# Nanobody design against an ABM domain-containing protein from Hyphomicrobiales

The starting design was a nanobody whose CDR loops lay across a largely helical face of the target, an ABM domain-containing protein from Hyphomicrobiales. All structures and outcomes here were computed, with no measured affinities behind them.

Target: MITLTATIRCKPGAEDVVRAALVEVGDFAAKNEPRTLSFFVTAGDTPGVFVTHERFADRAAMEAHNAGAGSKGFFAATEGLLAGVDVVTGSEIFPPT

Starting nanobody: QVQLVETGGGLVQAGGSLRLSCAASGNDFSIYNAGWYRQAPGKQRELVAAIVLSGAAGYADSVQGRFTISRDNAKNAVYLQMNSLTPEDTAVYFCNAFFMSRANPFKADTYWGQGTQVTVSS

Here is the predicted structure of the unmutated complex.
Amino acid sequence: MITLTATIRCKPGAEDVVRAALVEVGDFAAKNEPRTLSFFVTAGDTPGVFVTHERFADRAAMEAHNAGAGSKGFFAATEGLLAGVDVVTGSEIFPPT
Amino acid sequence: QVQLVETGGGLVQAGGSLRLSCAASGNDFSIYNAGWYRQAPGKQRELVAAIVLSGAAGYADSVQGRFTISRDNAKNAVYLQMNSLTPEDTAVYFCNAFFMSRANPFKADTYWGQGTQVTVSS
Repeated sequence: MITLTATIRCKPGAEDVVRAALVEVGDFAAKNEPRTLSFFVTAGDTPGVFVTHERFADRAAMEAHNAGAGSKGFFAATEGLLAGVDVVTGSEIFPPT
Repeated sequence: QVQLVETGGGLVQAGGSLRLSCAASGNDFSIYNAGWYRQAPGKQRELVAAIVLSGAAGYADSVQGRFTISRDNAKNAVYLQMNSLTPEDTAVYFCNAFFMSRANPFKADTYWGQGTQVTVSS
């Protein structure tokens, strides 16, 4: 299992569109990406900060998601609206696989 | 092939309004997400407004409260209502859309319109 955590920071006034774009990525993945095992998004305690929690069957599945139409649509929709994106990837160590 | 056609530009006095339209040609692709951008002479193209499939919208600070982006999915079109225009709004306005194939959502790409001139006189 491969995990990806992204911290997404909006520019002022972009929170609603970025929130909706993240929901749309999740909906796309649920319908079209059977190897994206979960796509979980939280609104951070700081306004304009969102955090994704993503699980993939393997690294190839993560790469396919990152290059896929859902992810491309997100970045196209939010071009110029983000203050930053930080990504950390890793392998699951708990629970045991 | 997808083409975006912008209409509604022109000359208007300061304080006036314009409504821009951006419509996709053809029936094979639908607009998933879209935005309006503008470019004044000698300046970089800048975001004006963005809208996602659900209708949620975001705006640049310079136009917040004056401009409204909207969409009509049945017409495959996006609109920009521009109110309280100032000479600083003078630019070529471009629509940009991320399209998905109606038959295959993995066939998707971004397209730009050719632009429409907006000129605001003092």

Numbering runs sequentially along each chain, without an antibody scheme. In CDR2, V52 rested against target V17, A21 and E24, while the backbones of L53 and S54 hydrogen-bonded to E24. In CDR1, N33 hydrogen-bonded to the backbone of target G73 and touched A77. In CDR3, F98 covered target K72, G73 and A76, and M100, P105 and F106 gathered around target F28. Framework L47 met target G80 and L81.

Each mutant was built from, and compared with, the best design so far, called the incumbent.

## 1. F98S

With F98S in CDR3, predicted affinity fell sharply. The phenylalanine had covered target K72, G73 and A76, and the serine mutant could not be placed reliably. A helical glycine leaves a shallow hollow, which a flat ring can probably fill and a small polar side chain cannot.

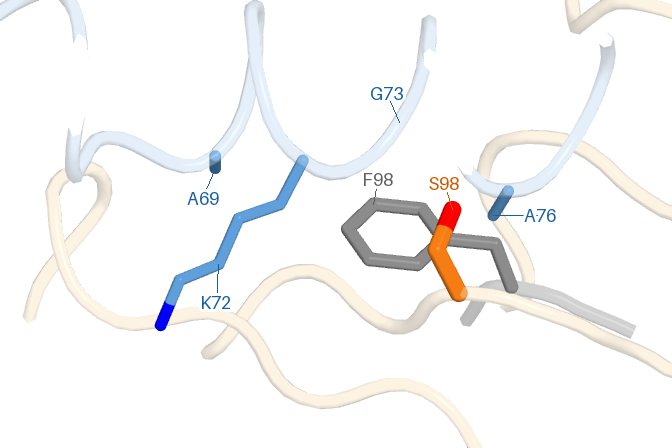
F98S near target A69, K72, G73 and A76, with the old side chain gray, the new one orange and target residues blue, as in all close-ups. Only one of the repeated predictions is pictured each time, with dashes for its possible hydrogen bonds; some don't hold up in repeat predictions, and the text doesn't count them.

## 2. M100F

The CDR3 replacement M100F ranked far worse. Methionine had nestled against target F28 and A69; with phenylalanine, the binding mode became uncertain. Both are hydrophobic, so the site may depend on methionine's slender, flexible shape.

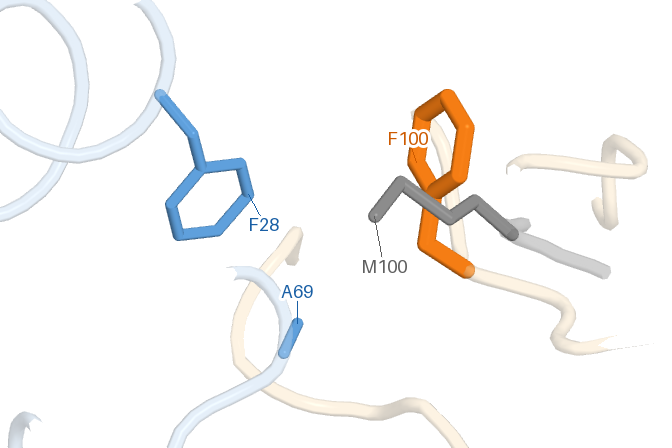
M100F beside target F28 and A69.

## 3. V52R

V52R, in CDR2, was computed to be strongly unfavorable. Valine had sat against target V17, A21 and E24, and no dependable complex emerged with arginine. Although arginine can pair with glutamate, it was probably too long and polar for this close-fitting spot.

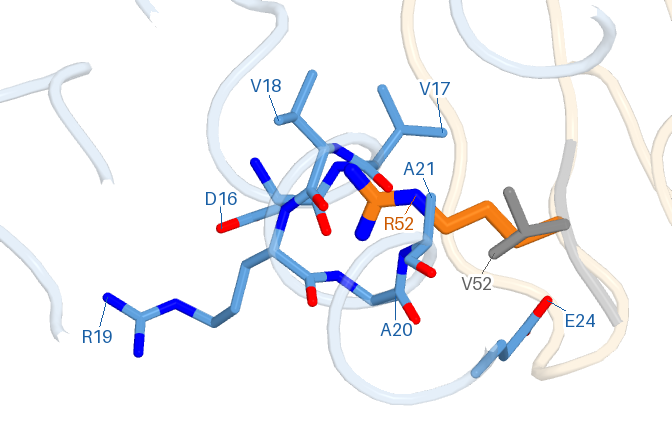
V52R laid onto the earlier design's pose, near target V17, A20, A21 and E24.

## 4. F98I

The F98I mutant underperformed badly in silico. The ring's contacts with target K72, G73 and A76 gave way to an uncertain pose. Isoleucine is hydrophobic but branched, which suggests that this surface needed a broad, flat partner.

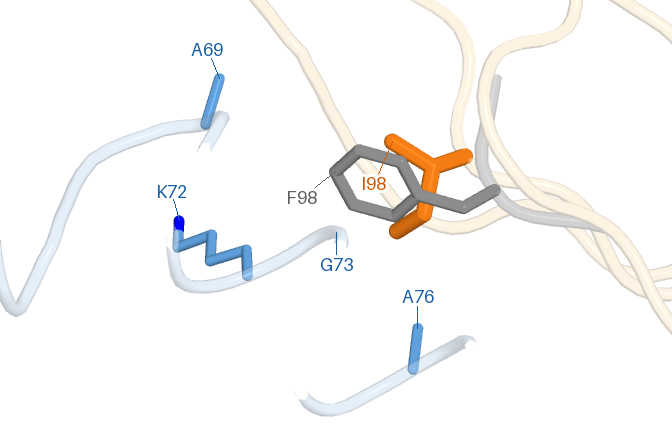
F98I near target A69, K72, G73 and A76.

## 5. Y32T

Predicted affinity dropped steeply with Y32T in CDR1. The tyrosine had only grazed target E24 and F28, yet the mutant had no well-defined placement. Such light contacts do not explain the loss; the ring may have supported the binder's own loops.

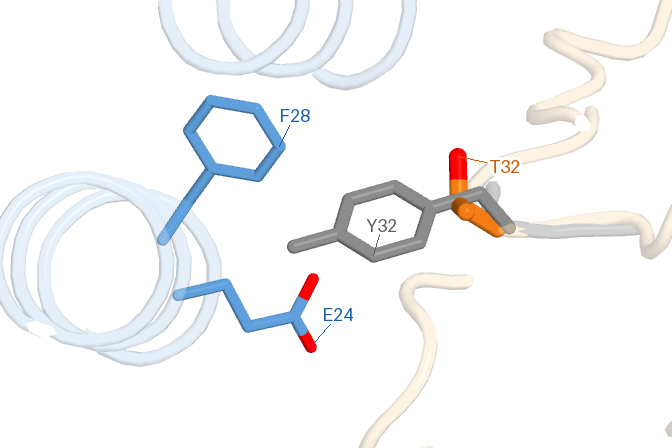
Y32T beside target E24 and F28.

## 6. G58K

G58K, in CDR2, ranked far below the incumbent. Glycine had just brushed target G13 and V17, and the lysine mutant found no convincing orientation. A charged amine may have been poorly suited to this mostly nonpolar patch.

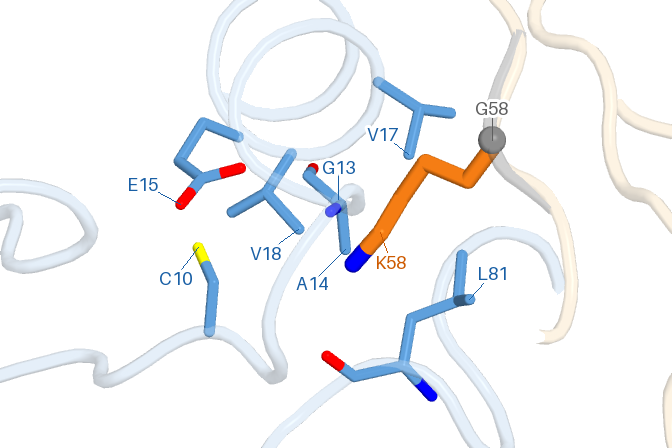
G58K laid onto the earlier design's pose, near target G13, A14, V17 and L81.

## 7. S54E

The CDR2 replacement S54E was computed to be unfavorable. Serine's backbone had hydrogen-bonded to target E24, whereas the mutant's pose was unresolved. Repulsion between neighboring glutamates is a plausible cause.

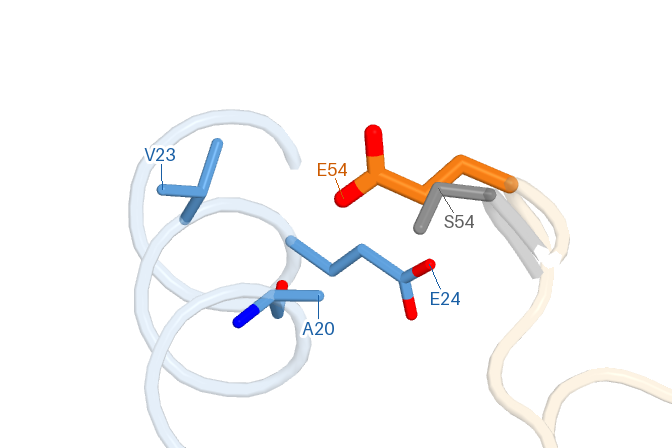
S54E near target A20, V23 and E24.

## 8. N33A

Predicted affinity rose with N33A in CDR1. Alanine gave up asparagine's hydrogen bond to the backbone of target G73 but kept the contact with A77, and binder S54 gained a further hydrogen bond to target E24. The smaller side chain may have let the loops settle more closely. This mutant became the incumbent.

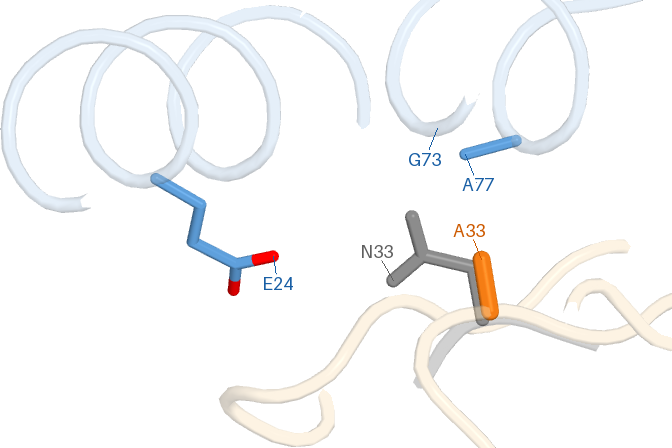
N33A near target E24, G73 and A77.

## 9. F98Y

F98Y outperformed the incumbent in silico and was carried forward. Like phenylalanine in that design, tyrosine lay against target A69, K72, G73 and A76, and it added a hydrogen bond to the A69 backbone. The hydroxyl apparently supplied a polar anchor without disturbing the ring's fit.

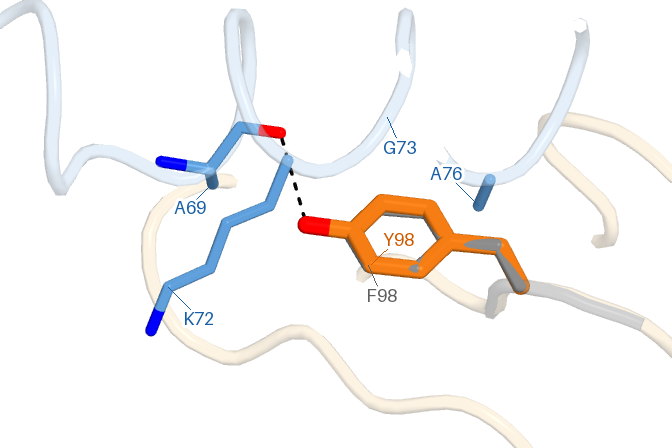
F98Y against target A69, K72, G73 and A76.

## 10. Y98V

Y98V ranked much worse. It removed both the ring spanning target A69, K72, G73 and A76 and the hydroxyl bonded to A69, leaving no trustworthy pose. As with serine and isoleucine, the likely problem was too little flat surface.

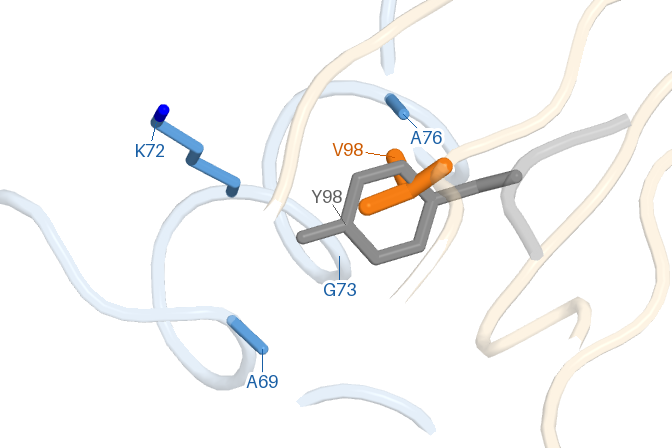
Y98V near target A69, K72, G73 and A76.

## 11. L53Y

With L53Y in CDR2, predicted affinity fell. The backbone hydrogen bond to target E24 survived, but the ring gained no contact and binder V52 lost touch with target V17. The bulkier residue may have shifted the loop.

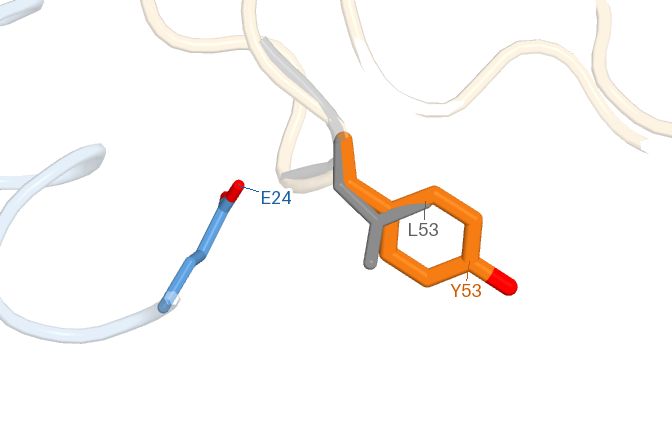
L53Y beside target E24.

## 12. L53R

L53R also ranked worse than the incumbent. Arginine kept the backbone hydrogen bond to target E24 but formed no salt bridge, and binder S54 lost its additional bond to E24. Both replacements for leucine thus seemed to unsettle a neighbor while adding nothing.

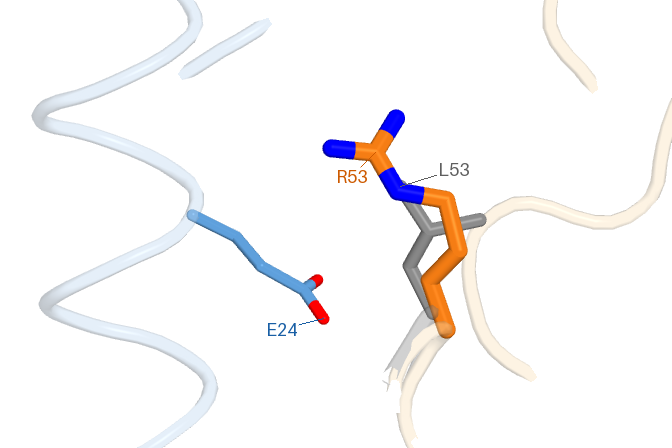
L53R beside target E24.

## 13. M100L and F106W

Together, the CDR3 replacements M100L and F106W underperformed in silico. Leucine only skimmed target F28 and A69, where methionine had fitted closely. Tryptophan kept phenylalanine's contact with target N32 but lost F28. Looser packing around F28 was a likely cause, though the effects of the replacements could not be separated.

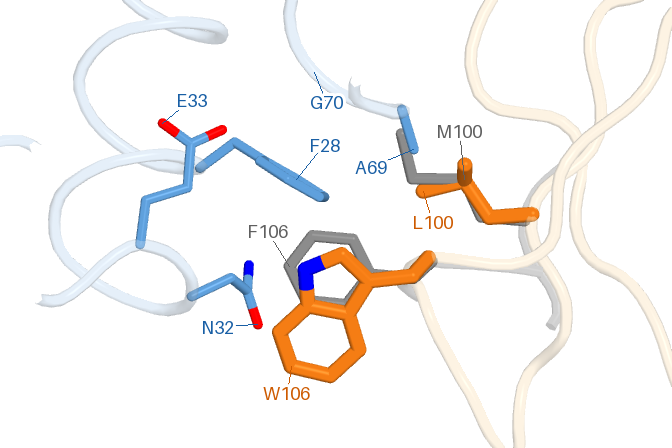
M100L and F106W near target F28, N32 and A69.

## 14. Y32L

Y32L was computed to be highly unfavorable. In the incumbent, tyrosine hydrogen-bonded to the backbone of target E24 and rested on G73; leucine merely grazed E24. Binder M100 also lost target A69, while P105 gained N32, suggesting that CDR3 shifted without the ring beside it.

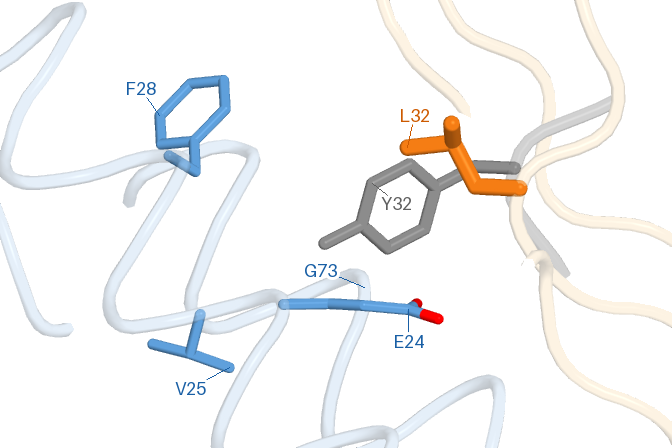
Y32L near target E24, V25, F28 and G73.

## 15. Y32A

Predicted affinity declined with Y32A. Alanine lost tyrosine's bond to the backbone of target E24 and its contact with G73, and binder S54 lost its extra bond to E24. Every substitute tried here lacked the ring, which probably mattered, but the contacts did not explain why alanine cost less than leucine.

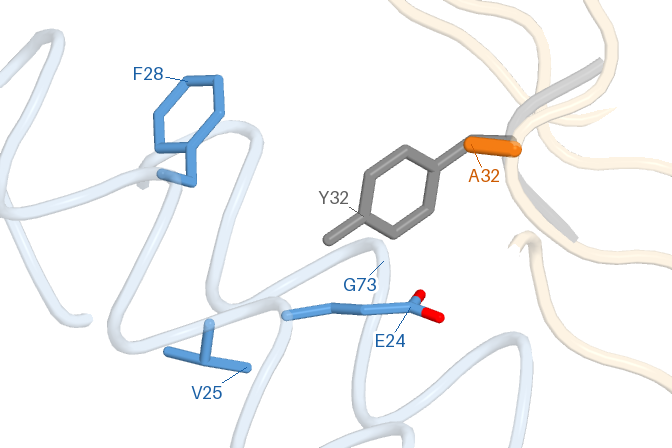
Y32A near target E24, V25, F28 and G73.

## 16. A56F and G58Y

The CDR2 pair A56F and G58Y ranked better and became the incumbent. Alanine and glycine had hardly reached the target. Now F56 lay against target D16, V17 and A20, and Y58 against G13, A14 and L81, although binder V52 lost V17. Covering more of this largely nonpolar surface probably helped, but this mutant alone could not credit either ring.

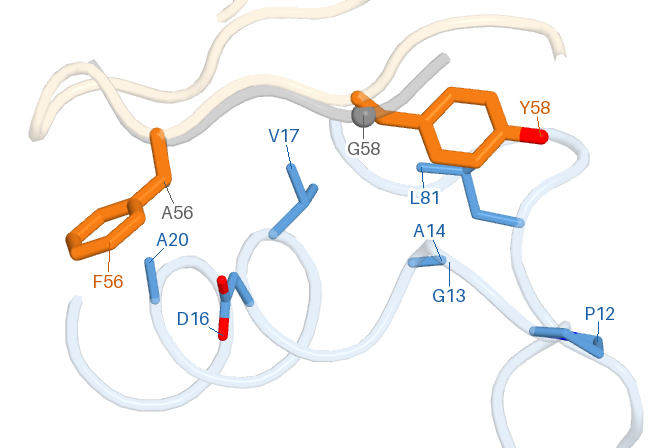
A56F and G58Y near target G13, A14, D16, V17, A20 and L81.

## 17. D28T and F106L

Combining D28T in CDR1 with F106L left predicted affinity about level, and neither was kept. Binder position 28 had no consistent target contact with either side chain. Leucine at 106 retained target F28 but lost N32, suggesting that the N32 contact was dispensable.

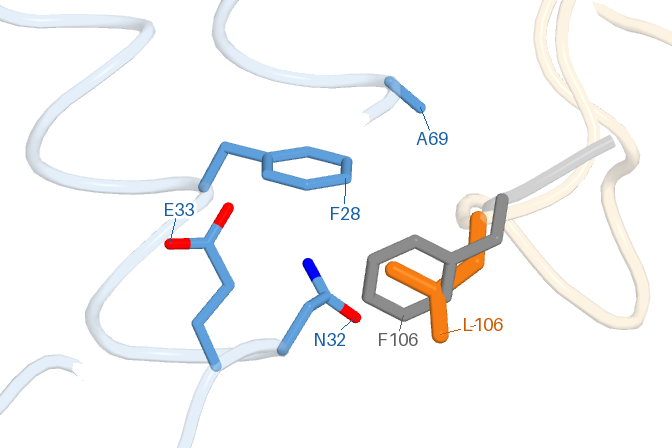
F106L near target F28, N32, E33 and A69.

## 18. Y58G and F106L

Y58G with F106L ranked about even with the incumbent, which stayed. Glycine surrendered tyrosine's packing against target G13, A14 and L81, only brushing V17 and L81, and L106 again touched F28 without N32. Possibly in compensation, binder Y37 hydrogen-bonded to target E79, L47 met G80, and V52 regained V17. Since F56 remained, it may have supplied much of the earlier pair's gain.

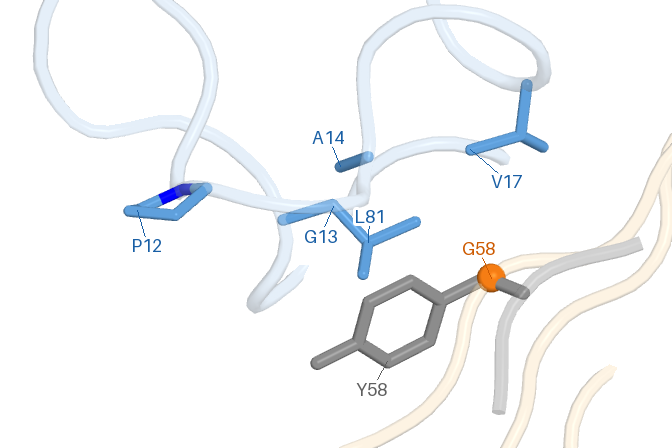
Y58G near target G13, A14, V17 and L81.

## 19. Y58K and Y98H

Predicted affinity fell heavily with Y58K and Y98H, and the incumbent stood. Y58 had covered target G13, A14 and L81, while Y98 had bonded to the A69 backbone and covered K72, G73 and A76. The mutant could not be positioned with any certainty. Lysine at 58 had already fared badly alone, so histidine's own effect remained unknown.

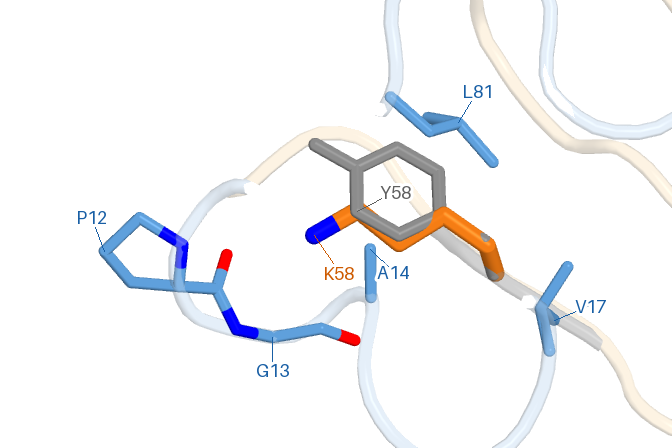
Y58K laid onto the earlier design's pose, near target G13, A14, V17 and L81.

## The resulting design

The best design overall was mutant 16, carrying N33A, A56F, G58Y and F98Y. It ranked far better than the start, and its interface was predicted with confidence.

Final nanobody: QVQLVETGGGLVQAGGSLRLSCAASGNDFSIYAAGWYRQAPGKQRELVAAIVLSGFAYYADSVQGRFTISRDNAKNAVYLQMNSLTPEDTAVYFCNAYFMSRANPFKADTYWGQGTQVTVSS

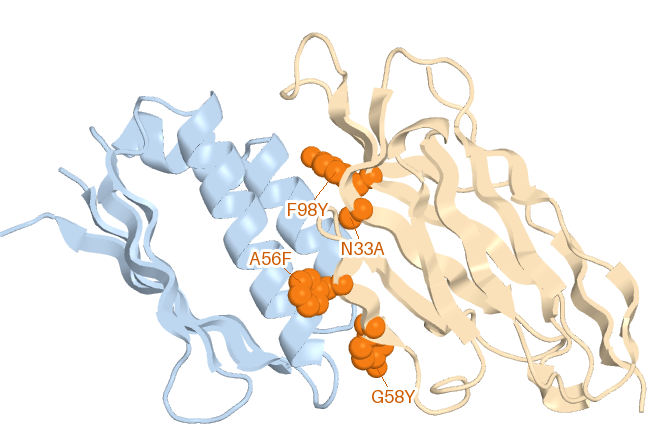
The whole final complex, with the target pale blue, the binder pale orange and side chains that differ from the start as orange spheres.

## What the target wants from a binder

The predictions favored a flat aromatic ring at binder position 98 over target K72, G73 and A76, preferably tyrosine, which also bonded to the A69 backbone. They favored tyrosine at 32 and a small alanine at 33, against target G73 and A77 respectively. Around target F28, they preferred methionine at 100, alongside P105 and a phenylalanine or leucine at 106.

In CDR2, the preferred residues were V52, L53 and S54, with 53 and 54 hydrogen-bonding to target E24. Aromatic rings at 56 and 58 were favored as a pair over the patch around target V17, although glycine at 58 appeared tolerable with F56 present.

The predictions argued against small or branched side chains at 98, losing the ring at 32, phenylalanine at 100 and tyrosine at 53. They also disfavored every charge introduced into CDR2: arginine at 52 or 53, glutamate at 54 and lysine at 58.